# Pairing a minibinder with a beta strand of a LytTR regulator

A phenylalanine sits at the centre of this site on a LytTR family transcriptional regulator from Spirosoma, offering its backbone for strand pairing and its ring for packing. All structures and binding outcomes here are computed by a prediction model, with nothing measured at the bench.

Target: MTTLNVAGLENPIALESIVWIQGDRNYARIYFSNRPTYLATQTLKWFDEQLPSFIRIHKSALINPRYVVGFEQEVSRVAQVLLRTGHRLPVSRRRIDAVRAELGISPFNSFKSSTSQHDKES

Starting binder: MEAKININELDDELESKELTVKLKDGKIVELSKEEVEIIKEVIKELKKENRVKEMEMYPEPKGDYILLHIRIEYIDKNGKEKIKNIYFIVRR

Folding the sequences together gives this model.
């Protein structure tokens, strides 16, 4: 599937143009890479079902992994996804482990950062 | 297959237009201008209320992309040492 038909839009929209979708009660706002946002009458749940390749990171946020450039997490249970557009979107606490898996990020390994003092200069 | 970068020269590395990571097999991965700018923005935001000490980068090959592990050590406004982990996805 490379396009999606959304009620209220004349033409099918390319999946690659969708950066992320924000839930707003019974509506969903589509954030595009190349045009203004669109407030759709479908729910975020509907989009989640139509877009199995997208990742649900929050009860109100569905992201296109094509636009994910990173994932940041502090020692606390606070994490954010970094999008190519510069947006930093929070990940629900209960979803952090699943989102890490979806992005191919292994569980945090305390040894990979705490004991490394490596120089690669010169 | 990993390479590690000491970031004691963090400001100098970020001011250059090129940031490279050397893999264990000798391959060199150059980050794009856009990728470097995103990393700079994260560090800039962190510096607003914290004192950044070091950044360590560790590339992990994932077949179609490289998962760049970025570990930032900083001191928060209360004087406590903290660590921010960033997992940056480098596509080629």
């Amino acid at each position: 599937m490379t396009t999606l038909n959304v009620a209220g839009l004349e033409n099918p929209i390319a999946l690659e143009s969708i950066v992320w979708i924000q839930g707003d009660r019974n509506y969903a706002r589509i954030y595009f890479s190349n045009r203004p946002t669109y407030l759709a009458t479908q729910t975020l749940k509907w989009f989640d079902e139509q877009l199995p390749s997208f990742i649900r990171i929050h009860k109100s946020a569905l992201i296109n992994p094509r636009y994910v450039v990173g994932f940041e997490q502090e020692v606390s249970r606070v994490a954010q996804v970094l999008l190519r557009t510069g947006h930093r979107l929070p990940v629900s606490r209960r979803r952090i482990d699943a989102v890490r898996a979806e992005l191919g990020i292994s569980p945090f390994n305390s040894f990979k950062s705490s004991t490394s003092q490596h120089d690669k200069e010169s | 297959m990993e390479a590690k970068i000491n970031i004691n020269e963090l400001d100098d590395e970020l001011e250059s237009k090129e940031l490279t990571v050397k893999l264990k097999d000798g391959k060199i991965v150059e980050l794009s201008k856009e990728e470097v700018e995103i990393i700079k923005e994260v560090i800039k935001e962190l510096k607003k209320e914290n004192r950044v000490k070091e950044m360590e980068m560790y590339p992990e090959p994932k077949g179609d992309y490289i998962l760049l592990h970025i570990r930032i050590e900083y001191i928060d406004k209360n004087g406590k040492e903290k660590i921010k982990n960033i997992y940056f996805i480098v596509r080629r």

The binder's fifth strand runs along the target's, with Asn85, Tyr87 and Ile89 making backbone hydrogen bonds to target Gln73, Phe71 and Val69 respectively. Each candidate changes binder residues in the template, meaning the best design so far, and is compared with it.

## The helices and the acidic end of the target strand

Changing Glu9 to Lys in the first helix leaves predicted binding about the same. The pose shifts, but neither side chain keeps hold of the target, which may be why reversing the charge matters little.

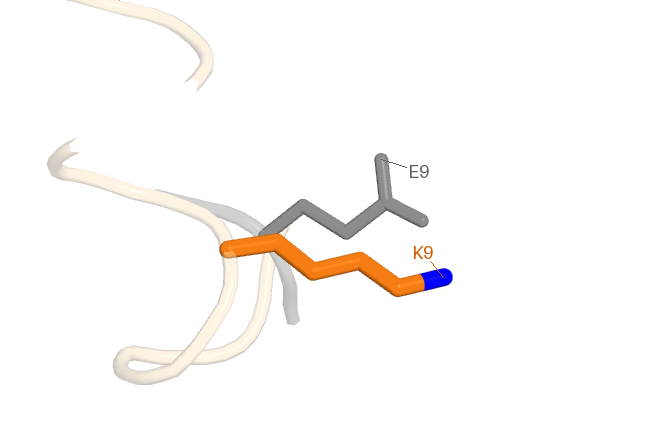
Glu9 to Lys, with the old binder laid onto the new pose, the old side chain gray and the new one orange; target residues, blue in other close-ups, are too distant to draw. The close-ups each come from a single predicted structure, whose polar contacts are dashed; a bond that most other predictions lack is treated as absent in the text.

Ile38 to Leu, in the second helix, makes no real difference to computed binding. Ile rests against target Val69, whereas Leu only grazes target Leu82 and Arg88. The shifted pose loses further Val69 packing but gains contacts, including a salt bridge from binder Glu41 to target Arg88, so the effects may cancel.

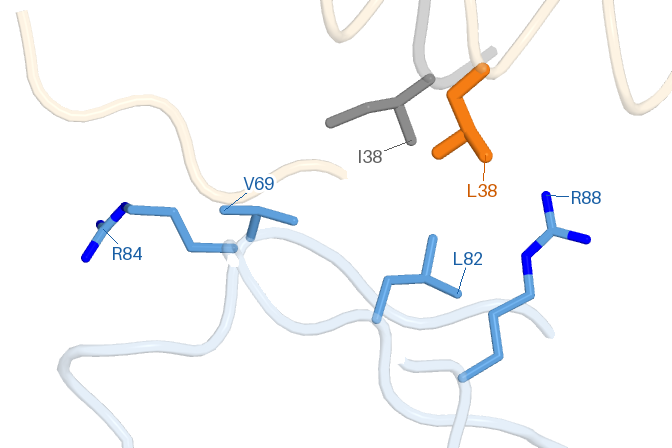
Ile38 to Leu, with target Val69, Leu82, Arg84 and Arg88.

With Ile38 to Lys and Lys84 to Ala together, predicted binding is greatly reduced. No reliable pose emerges, so only the old contacts offer clues. One change puts a charge where Ile met hydrophobic target Val69, and the other removes fifth-strand salt bridges to target Glu72 and Glu74. Either could be responsible.

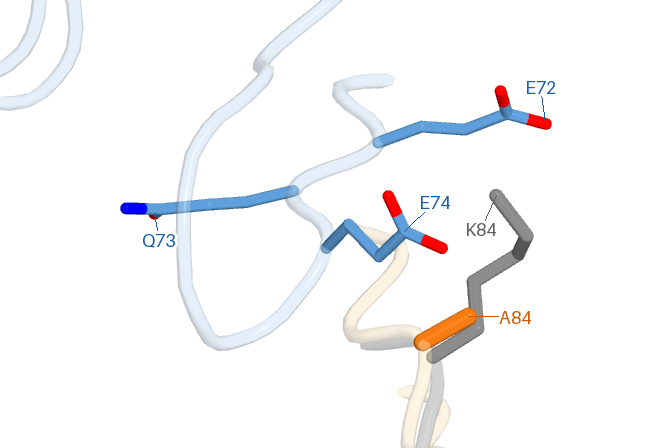
Lys84 to Ala, with target Glu72, Gln73 and Glu74.

Lys24 to Glu leaves the modelled interaction about as strong as before. This loop position has no lasting target contact with either charge, although the pose moves.

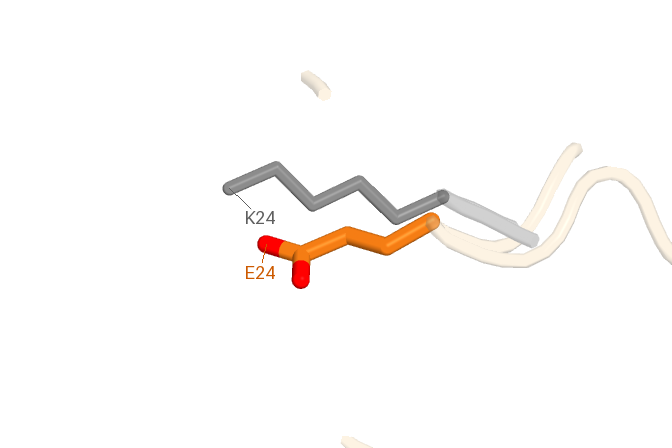
Lys24 to Glu, with the old binder laid onto the new pose and no target residue near enough to draw.

## The binder's sheet and its surroundings

After Glu54 to Met, in the third strand, predicted binding is essentially unchanged. Neither residue engages the target steadily, so the hydrophobic side chain apparently finds nothing to cover.

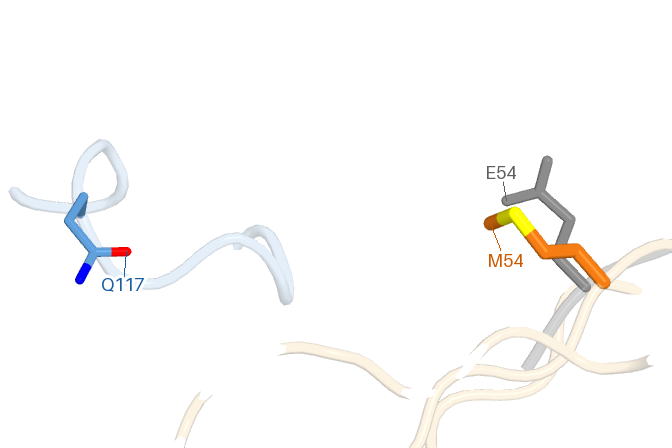
Glu54 to Met, with target Gln117.

Leu67 to Ala plus Tyr74 to Leu, both in the fourth strand, brings computed binding down. Ala loses the packing that Leu67 had against target Ile105, and the light contact between Tyr74 and target Glu74 also goes as the pose shifts. Lost hydrophobic packing is a plausible cause, though the changes are not separated.

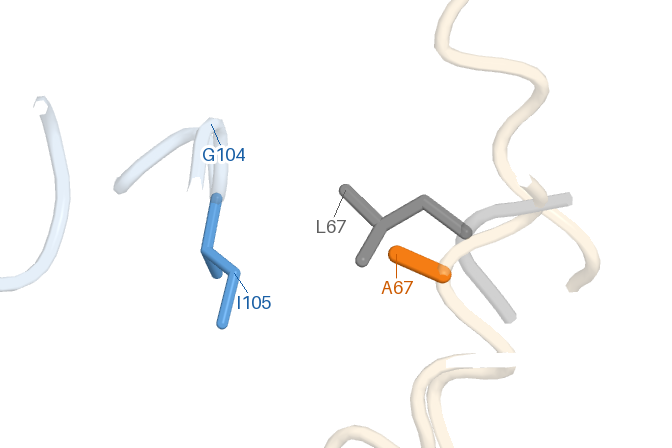
Leu67 to Ala, with target Gly104 and Ile105.

The Ile86 to His candidate is expected to be a weaker binder. This fifth-strand residue still lies against target Glu72 and now hydrogen bonds to it. However, the pose shifts, and binder Tyr87 and Ile89 lose their packing against target Arg100 and Val69. The added polar contact seems not to repay that disturbance.

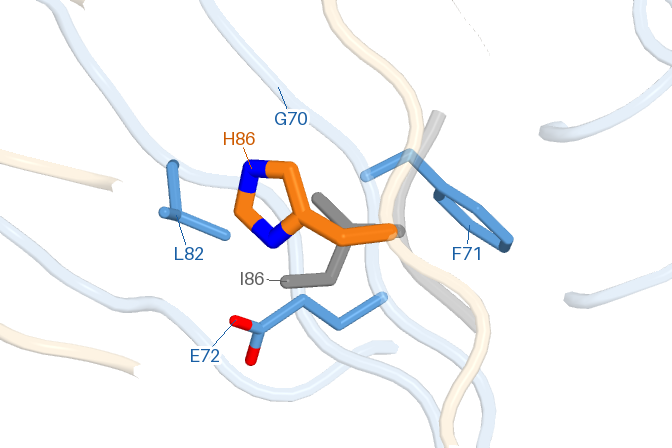
Ile86 to His, with target Gly70, Phe71, Glu72 and Leu82.

With Glu9 to Asp, predicted binding holds level. Like Lys before it, the shorter acid finds no steady partner on the target.

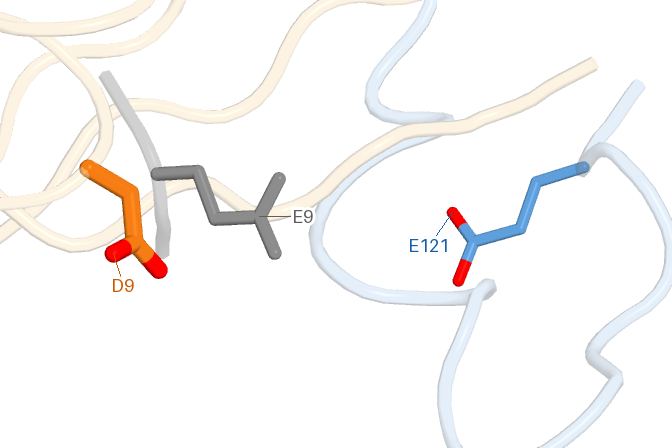
Glu9 to Asp, with target Glu121.

Combining Lys4 to Ile with Arg71 to Lys has little effect on computed binding. Loop position 4 stays free of lasting contact. In the fourth strand, Arg71 only brushes target Ser113 and Ser114, while Lys sits near the similarly charged target Lys112 at no evident net cost.

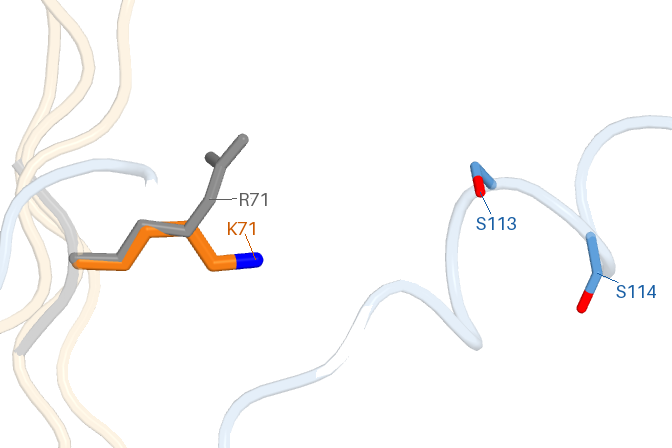
Arg71 to Lys, with target Ser113 and Ser114.

## The paired strands and the target's tail

Asn85 to Asp improves predicted binding, and this candidate becomes the template. The backbone hydrogen bond to target Gln73 remains. In the shifted pose, binder Lys84 is no longer close to the positive target Arg88, but some packing is lost too. Reduced repulsion is a doubtful explanation, because earlier candidates shed the same pairing without benefit.

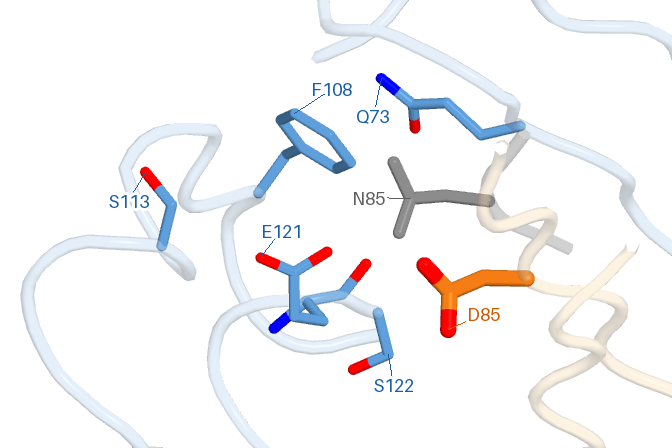
Asn85 to Asp, with target Gln73, Phe108, Ser113, Glu121 and Ser122.

With Ile38 to Thr and Val90 to Ile, the modelled interaction gets stronger, and both are carried forward. Thr, branched like Ile but smaller, keeps the contact with target Val69, while fifth-strand position 90 has no steady contact either way. Binder Tyr58 and His69 now settle against Phe111 in the target's tail. Covering that ring may help, but neither change can take the credit alone.

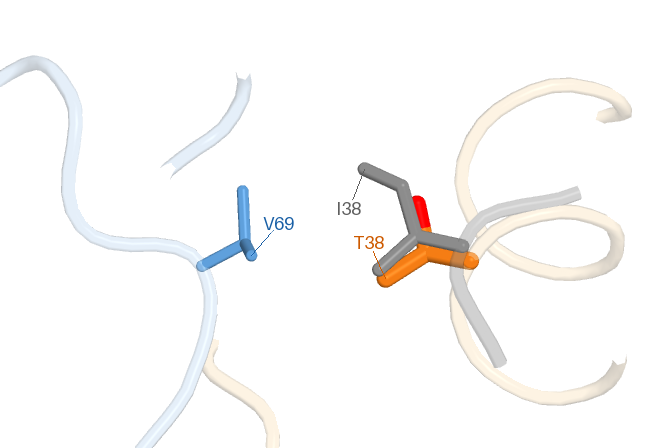
Ile38 to Thr, with target Val69.

Making Tyr58 to Asn, Lys84 to Trp and Ile89 to Asn at once sends computed binding sharply down. The candidate has no trustworthy pose. In the template, these residues respectively cover target Phe111, form a salt bridge with target Glu72 and pair with the backbone of target Val69, so several parts of the interface may suffer together.

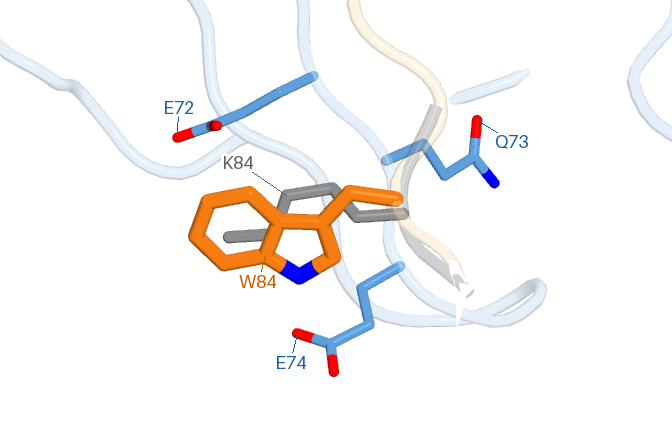
Lys84 to Trp, with the candidate laid onto the earlier design's pose beside target Glu72, Gln73 and Glu74.

The candidate with Glu9 to Lys, Asp11 to Met and Glu13 to Gln is expected to be a stronger binder and takes over as the template. None of these first-helix positions contacts the target steadily, though binder Ile89 gains packing against target Val69. Removing negative charge might act indirectly, but the contacts do not establish a cause, and Lys9 alone made no difference earlier.

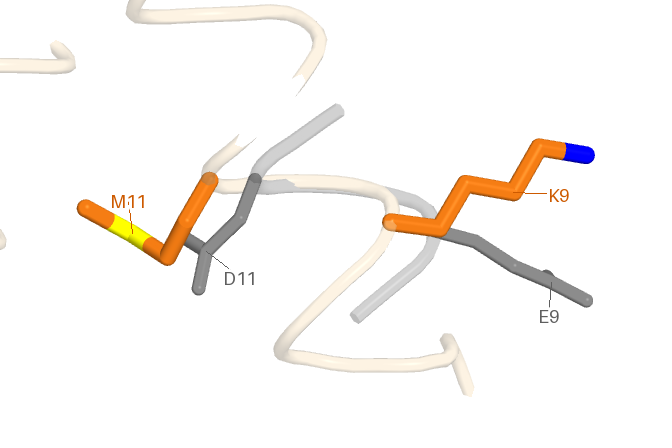
Glu9 to Lys and Asp11 to Met, with no target residue close enough to show.

## Around target Leu82 and the ends of the strand

Val42 to Arg with Ile83 to Glu leaves predicted binding where it is. In the second helix, Arg retains Val's contact with target Leu82 and adds a salt bridge to target Glu72, but approaches the positive target Arg88. Fifth-strand position 83 only skims the target before and after. Lost contacts with target Phe111 and Gly104 may offset the new bridge.

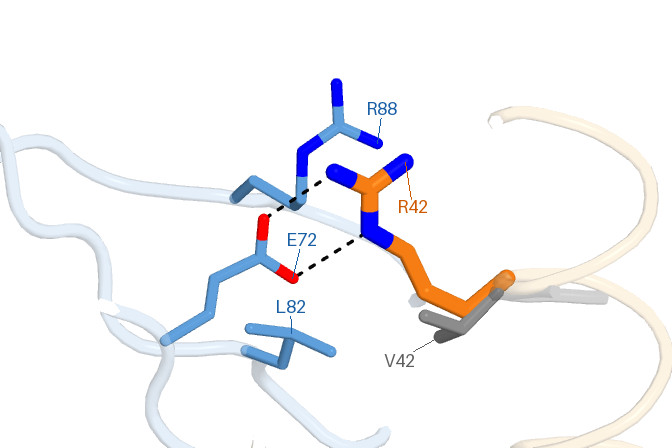
Val42 to Arg, with target Glu72, Leu82 and Arg88.

Pairing Val42 to Lys with Tyr74 to Asn makes the modelled interaction much weaker. Lys has the same charged neighbours as Arg did, but gives up the packing against target Leu82. Asn loses the hydrogen bond that Tyr74 makes to target Glu74 in this template, and binder Ile89 stops packing against target Val68 and Val69. Any of these losses could contribute.

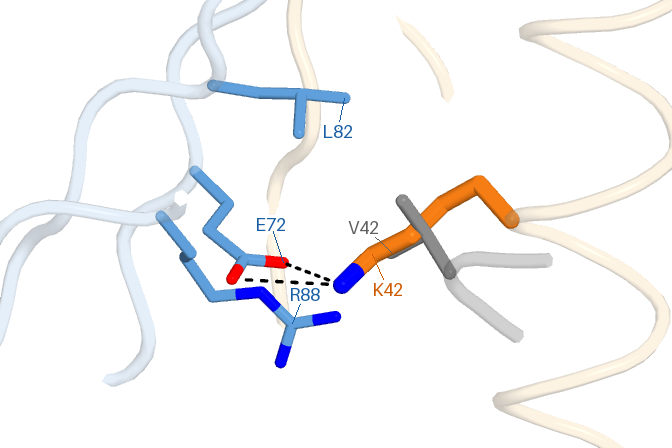
Val42 to Lys, with target Glu72, Leu82 and Arg88.

Arg91 to Tyr, at the end of the fifth strand, reduces predicted binding. Both residues hydrogen bond to the backbone of target Pro65 and Val68, so the local contacts do not explain the drop. Farther away, binder Val42 loses its contact with target Leu82.

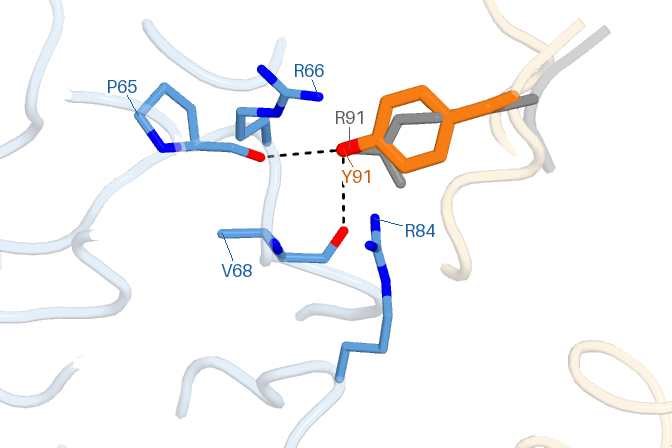
Arg91 to Tyr, with target Pro65, Arg66, Val68 and Arg84.

After Lys4 to Leu and Lys84 to Leu, computed binding falls steeply. Position 4 gives up only a glancing contact with target Lys120. Leu84 still rests against target Glu74 but cannot form salt bridges with it or with target Glu72. Since Ile was tolerated at position 4 in an earlier pair, the lost charge at 84 is the likelier cause.

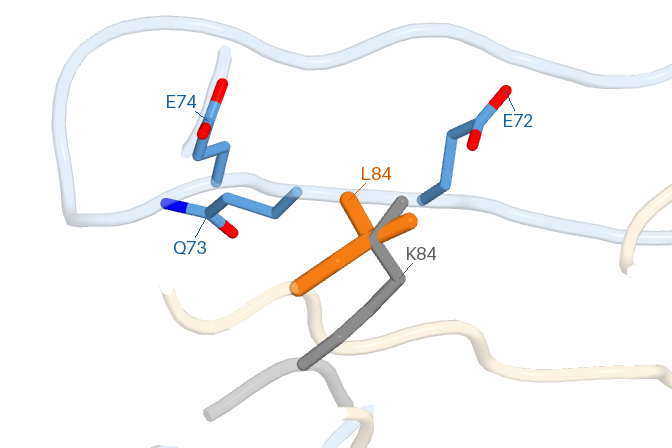
Lys84 to Leu, with target Glu72, Gln73 and Glu74.

Glu56 to Ile, Lys84 to Ile and Asp85 to Glu together weaken the modelled interaction. Third-strand position 56 loses its hydrogen bond to target Ser113, and Ile84 touches target Glu72 and Glu74 without balancing their charge. Glu85 keeps the backbone pairing and reaches target Phe108, which evidently does not make up for the losses.

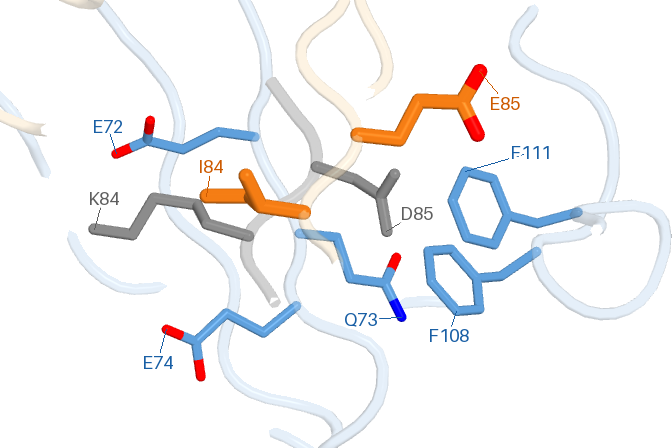
Asp85 to Glu and Lys84 to Ile, with target Glu72, Gln73, Glu74, Phe108 and Phe111.

With Ala3 to Leu and Arg71 to Gln, predicted binding is reduced. Loop position 3 loses a faint contact with target Ser114. Arg71 lies against target Phe111 in this template, whereas Gln scarcely reaches it, and packing against target Val69 also lapses. Arginine's long, flat-ended, positive side chain may suit the aromatic ring better.

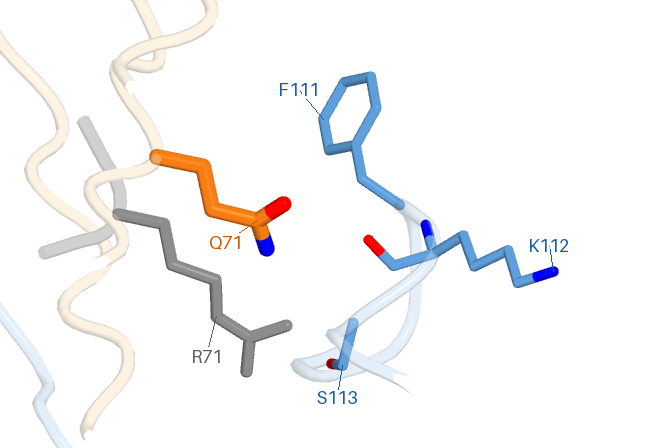
Arg71 to Gln, with target Phe111, Lys112 and Ser113.

## The whole interface

The best design overall: MEAKININKLMDQLESKELTVKLKDGKIVELSKEEVETIKEVIKELKKENRVKEMEMYPEPKGDYILLHIRIEYIDKNGKEKIKDIYFIIRR

It carries Glu9 to Lys, Asp11 to Met, Glu13 to Gln, Ile38 to Thr, Asn85 to Asp and Val90 to Ile. Its interface is modelled with confidence, and it is expected to be a much stronger binder than the starting design.

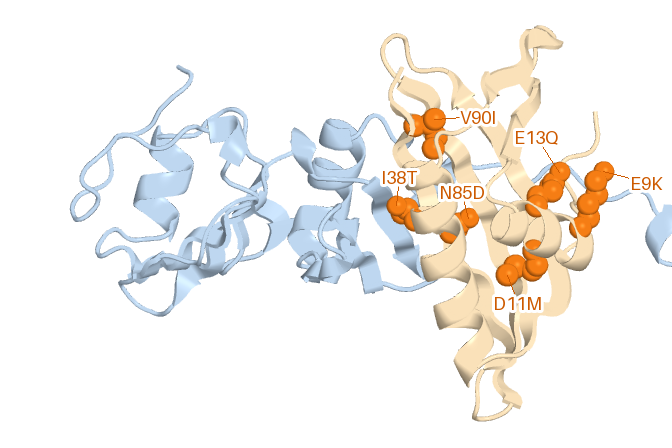
The final complex, with the target pale blue, the binder pale orange and the side chains that differ from the start as orange spheres.

The predictions favor a binder strand that pairs with target Gln73, Phe71 and Val69 through Asp85, an aromatic Tyr87 and a hydrophobic Ile89. They also favor a positive Lys84 facing target Glu72 and Glu74, Ile over His at 86, and Arg over Tyr at 91.

Around that strand, the favored design places compact Thr38 and Val42 against target Val69 and Leu82, and hydrophobic Leu67 against target Ile105. Binder Tyr74 hydrogen bonds to target Glu74, while binder Tyr58, His69 and Arg71 cover target Phe111. Most of these preferences rest on combined changes, so they are less certain.

The main thing to avoid is an uncharged residue at binder position 84: every candidate with one has lower predicted binding, although each carries other changes too. The predictions also give no reward for a new hydrogen bond or salt bridge to target Glu72 when existing packing is lost along the way.